A tyrosine on a strand of the target, a bacterial PqqD family protein, lies between the two loops that the starting nanobody brings to this site. The binding effects described here, like the structures, are computed estimates that only experiments could confirm.

Target: MRILKLSDNVSLKQYQEKYMLFDNLNGNIYKLNRLSYEILLLCDGKSTDEDIINNIINNFAVSTEKAAKDFDDIINTLLDKHYVLNII

Starting nanobody: QVQLVESGGGLVQAGDSLRLSCAASGLAFIPEPMGWFRQAPGREREFVASIRFSGITYYGTDSVKGRFAISRDNAKNTMYLQMNSLKPEDTAVYYCAANVNTRRPEDFDYWGQGTQVTVSS

Numbering is sequential along each chain, without an antibody scheme. The tyrosine is the target's Y30. The binder's CDR1 lies between this strand and the neighbouring helices, while CDR3 runs along target residues G27 to Y30. Every swap is in the binder, and each variant is compared with the template, the best design so far.

Given I30E, V100M and R104S, predicted binding drops sharply. In the template, binder I30 pairs its backbone with target K31 and packs against K31, L32 and N33. Binder V100 rests on target Y30, and R104 has no steady partner. The variant has no reliable pose. A charge in place of the isoleucine may be costly, but the three swaps cannot be separated.

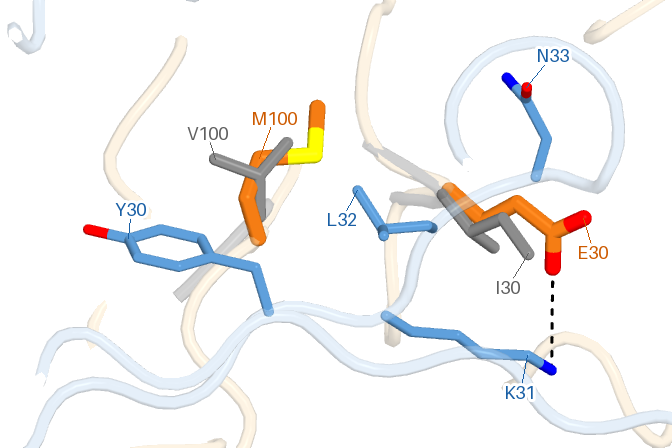
I30E and V100M beside target Y30, K31, L32 and N33, with old side chains gray, new ones orange and target residues blue. These views use one predicted model apiece and draw its polar contacts as dashes; the description keeps to bonds found in a majority of the models.

With V100L, modelled binding comes out weaker than for the template. Leucine still meets target Y30, while binder T102 stops packing against target I29. The shorter, beta-branched valine may fit better beside the ring.

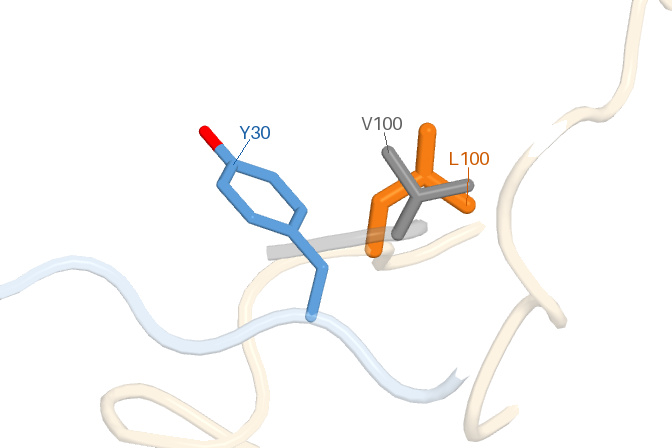
V100L next to target Y30.

R103K against the template: the predicted advantage goes to the template. The arginine hydrogen-bonds to the backbone of target G27 and lies against G27, N28 and I29. Lysine only grazes this stretch, and T102 again loses its packing. The charge is unchanged, which suggests that the broad guanidinium group matters.

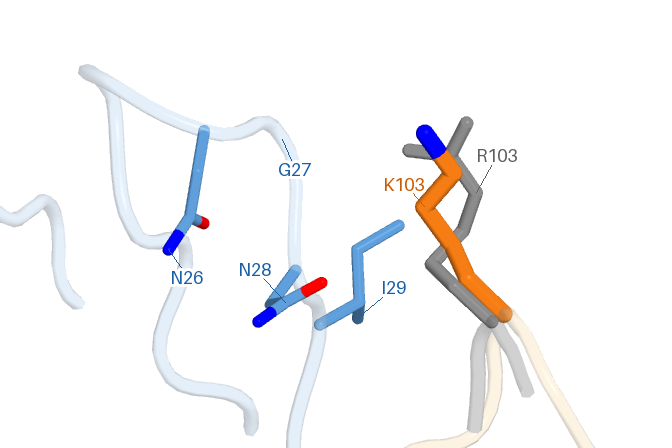
R103K beside target N26, G27, N28 and I29.

Given G26A, computed binding stays about level, and the template is kept. The CDR1 glycine only brushes target D73 and T77, whereas alanine packs against D73. The T102 packing disappears here too, so that loss alone is an unconvincing explanation for the previous two results.

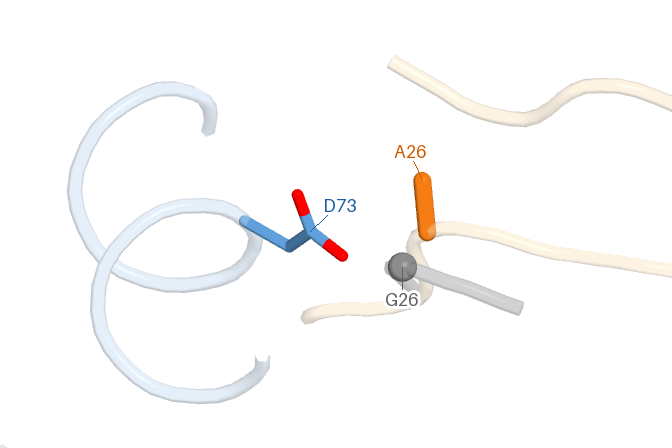
G26A next to target D73.

With F29Y, predicted binding comes out far weaker than for the template. The binder's phenylalanine sits among target Y30, L32, L78, K81 and Y83, where strand meets helix. Adding just a hydroxyl leaves no dependable pose. The pocket probably demands a close nonpolar fit, with little room for a group that needs a hydrogen-bond partner.

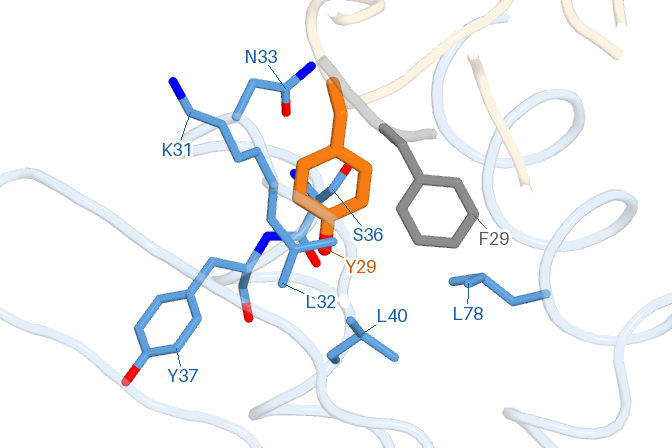
F29Y laid onto the earlier design's pose, with target K31, L32, N33, S36, Y37, L40 and L78.

F29I, N101D and Y110N against the template: a large predicted advantage to the template. The swaps remove the ring from the pocket, put a charge where binder N101 hydrogen-bonds to target N28, and shrink a CDR3 tyrosine that skims target T77. The model finds no convincing placement. Losing the ring is a plausible cause, though it is not isolated.

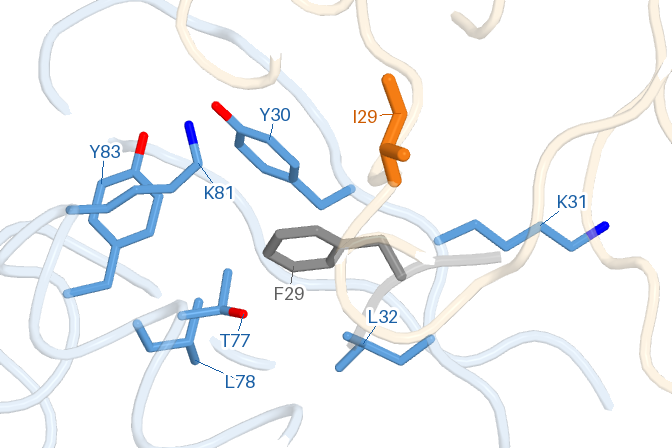
F29I among target Y30, K31, L32, T77, L78, K81 and Y83.

Given F29L, T102S and R103K, modelled binding falls steeply, and the pose is uncertain. Leucine is nonpolar but lacks phenylalanine's flat face. Serine keeps the hydroxyl with which T102 bonds to the backbone of target I29, but drops the methyl. R103K is already unfavorable alone, so the blame may be shared.

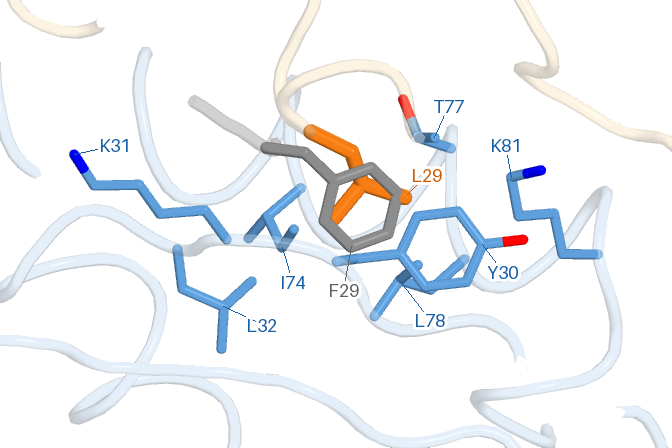
F29L among target Y30, K31, L32, I74, T77, L78 and K81.

With I30S, V100D and T102S, computed binding comes out much weaker than for the template. All three positions lie along the target strand, at K31, Y30 and I29 respectively, and each becomes more polar. No clear pose emerges. Backbone pairing remains chemically possible, so the strand seems to need nonpolar side-chain cover as well.

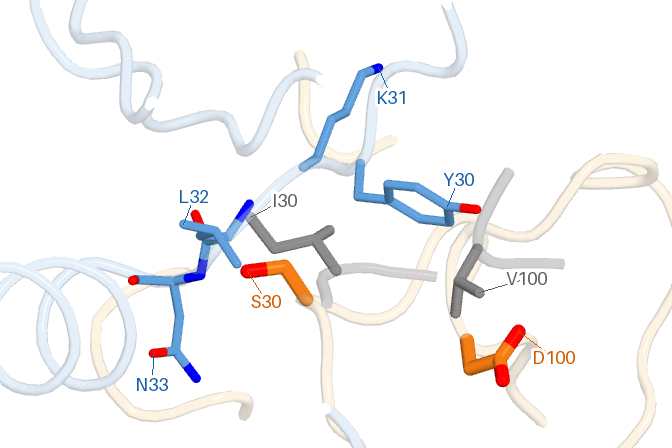
I30S and V100D beside target Y30, K31, L32 and N33.

A28V, T102L and R103K against the template: the predicted advantage goes to the variant, which becomes the template with all three swaps. Binder V28 packs against target I74, T77 and L78 as alanine did, with more nonpolar bulk but without the backbone hydrogen bond to target S36. Binder L102 gives up threonine's side-chain hydrogen bond and keeps both backbone pairing and packing with target I29. Binder K103 bonds to the backbone of target N26 and lies against G27 and N28. Since R103K alone is unfavorable, the gain probably comes from one or both of the larger nonpolar side chains.

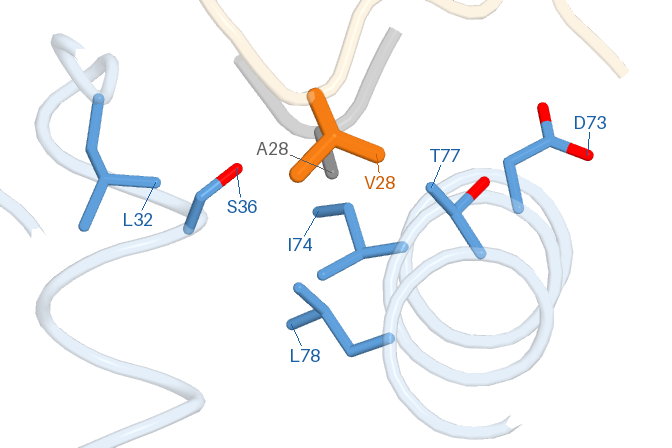
A28V among target L32, S36, D73, I74, T77 and L78.

Given K103N, predicted binding drops heavily. The lysine reaches the backbone of target N26, whereas asparagine is short and neutral, and the variant has no trustworthy pose. Reach, positive charge or both appear to count here.

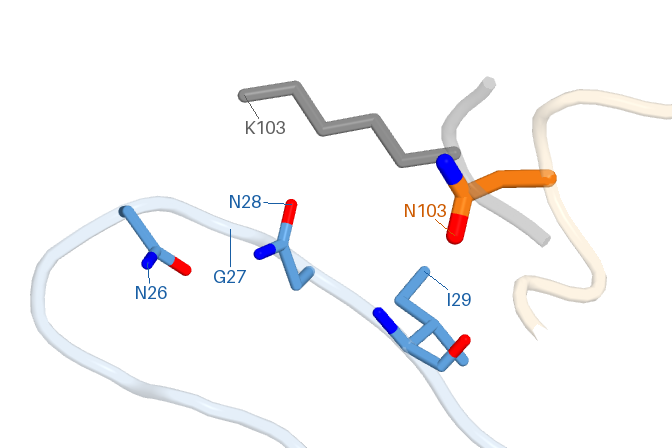
K103N laid onto the earlier design's pose, beside target N26, G27, N28 and I29.

With G26S, E32D and N101R, modelled binding comes out weaker than for the template. Binder position 26 has no steady contact before or after, and D32 keeps the salt bridge that E32 makes with target K31. Binder R101 still packs against target N28 and Y30 but loses the hydrogen bond to N28. Elsewhere, binder L27 gains backbone bonds to target N33 and S36, while F29 leaves target L78 and K103 leaves target N26 and G27. These shifts suggest a less favorable seating of the loops, though no single swap can be blamed.

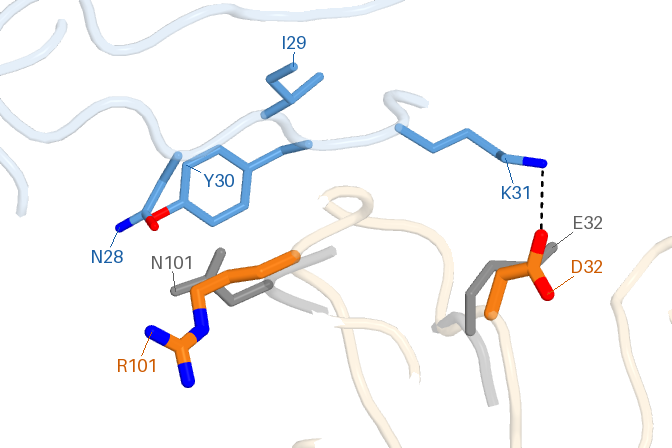
N101R and E32D beside target N28, I29, Y30 and K31.

F29S against the template: a wide predicted advantage to the template. Serine cannot fill the space that the ring occupies among target Y30, L32, L78, K81 and Y83, and the model cannot place the binder with confidence. Together with F29Y, this points to a pocket sensitive to size and polarity.

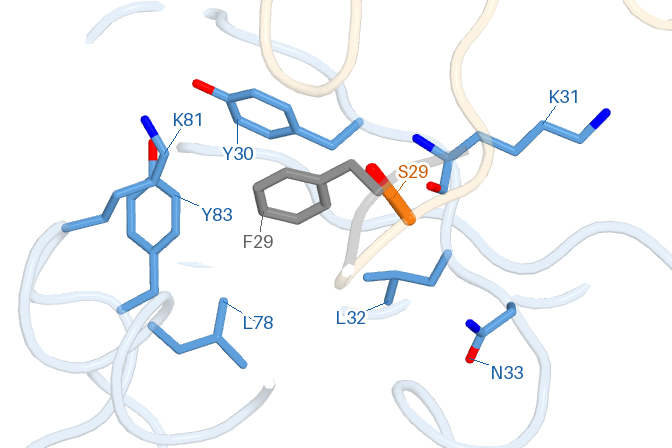
F29S laid onto the earlier design's pose, with target Y30, K31, L32, N33, L78, K81 and Y83.

Given V28T, N101Q and L102V, computed binding drops a long way. Binder T28 keeps the helix packing and adds hydrogen bonds to target S36 and the backbone of I74. Binder Q101 and V102 retain their predecessors' contacts, and L27 gains backbone bonds to target N33 and S36. However, the salt bridge from binder E32 to target K31 is lost, as is the hold of K103 on target N26 and G27. The contacts do not readily explain so large a fall, but extra hydrogen bonds evidently do not ensure a better prediction.

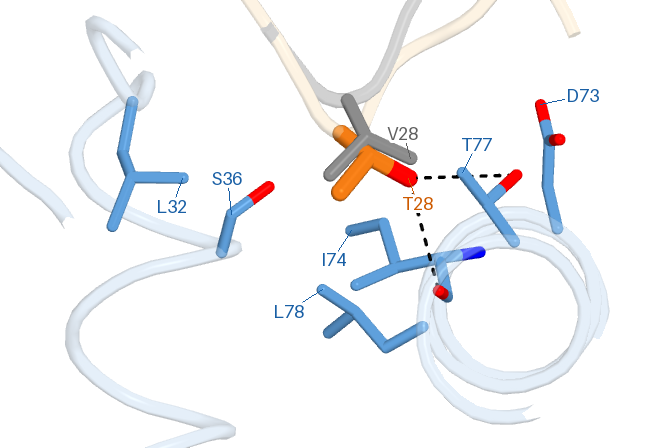
V28T among target L32, S36, D73, I74, T77 and L78.

With F53L, predicted binding comes out about equal to the template, which is kept. Either side chain at this CDR2 position only just reaches target K31, so the position seems peripheral.

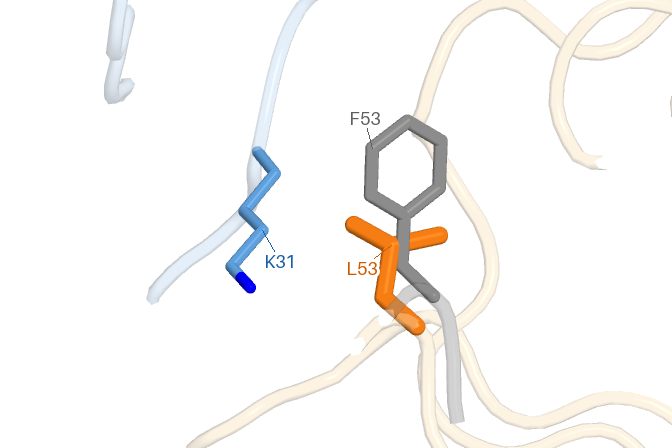
F53L near target K31.

V28T, F29L and I30Y against the template: the computed advantage lies heavily with the template. These consecutive swaps put a hydroxyl against the target helix, take the ring out of the pocket and set a bulkier side chain beside target K31 to N33. The pose is unresolved, and any of the three could contribute.

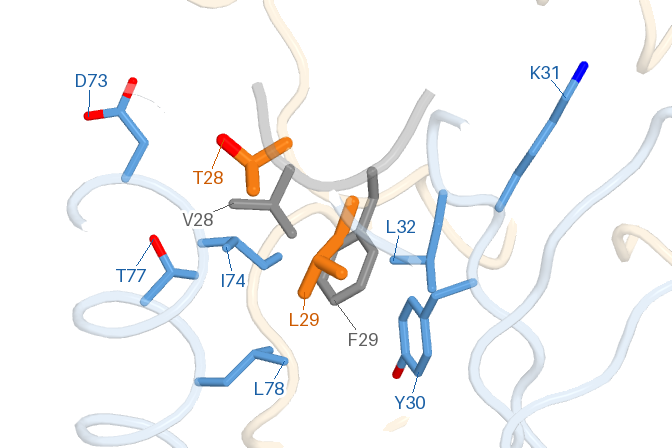
F29L and V28T among target Y30, K31, L32, D73, I74, T77 and L78.

Given K103R, predicted binding rises, and this variant becomes the template. The restored arginine packs against target G27 and lacks lysine's bond to target N26. Binder L102 now reaches target M20, and V28 trades contact with target L78 for D73. Arginine's own contacts do not explain the gain, so it may help by letting the loops settle differently. It is now favored over lysine in both backgrounds.

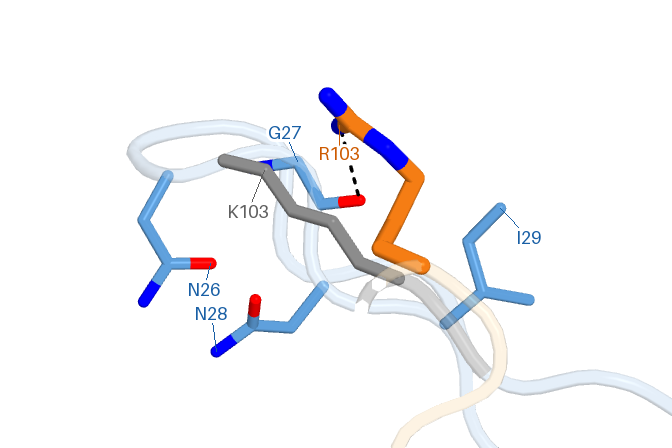
K103R beside target N26, G27, N28 and I29.

With R103W, modelled binding comes out weaker than for the template. Tryptophan lies against target G27 just as arginine does, so the contacts offer no explanation. A large, flat group may supply only part of what is needed, with charge or flexibility supplying the rest.

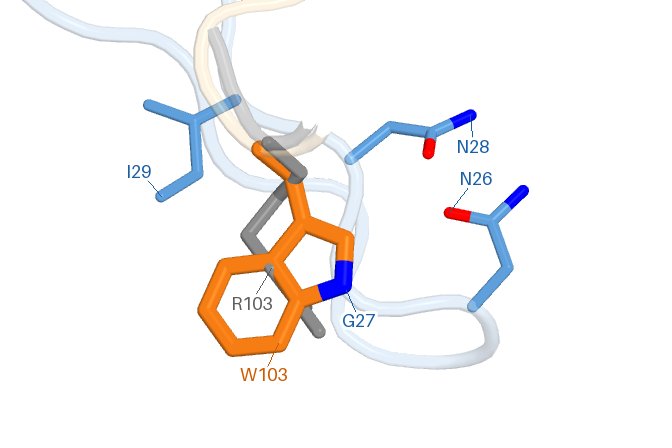
R103W beside target N26, G27, N28 and I29.

The best design overall carries A28V and T102L, with position 103 back at its original arginine. It is predicted to bind far better than the starting nanobody, with moderate confidence in the interface. The two swaps enter together, so their separate shares are unknown.

Final nanobody: QVQLVESGGGLVQAGDSLRLSCAASGLVFIPEPMGWFRQAPGREREFVASIRFSGITYYGTDSVKGRFAISRDNAKNTMYLQMNSLKPEDTAVYYCAANVNLRRPEDFDYWGQGTQVTVSS

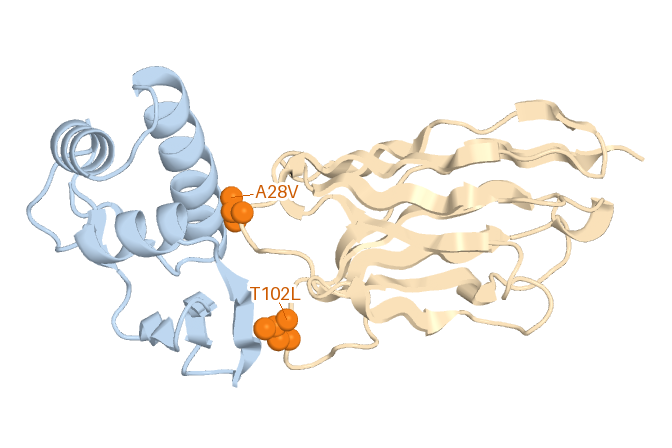
The whole final complex, with the target pale blue, the binder pale orange and side chains that differ from the start as orange spheres.

For this target, the predictions favor nonpolar packing around backbone pairing with the strand. In CDR1, that means phenylalanine at binder position 29, among target Y30, L32, L78 and K81. It is flanked by valine at 28 against the helix and isoleucine at 30 along target K31 to N33. In CDR3, they favor valine at 100 on target Y30, asparagine at 101 bonded to target N28, leucine at 102 against target M20 and I29, and arginine at 103 over target G27. Support for the choices at 28, 30, 101 and 102 comes only from combined swaps, while G26A and F53L make little difference.

The predictions argue against replacing binder F29, even with tyrosine, against leucine at 100, and against lysine, tryptophan or especially asparagine at 103. Combinations that make the packing positions more polar also fare poorly, even when they add hydrogen bonds.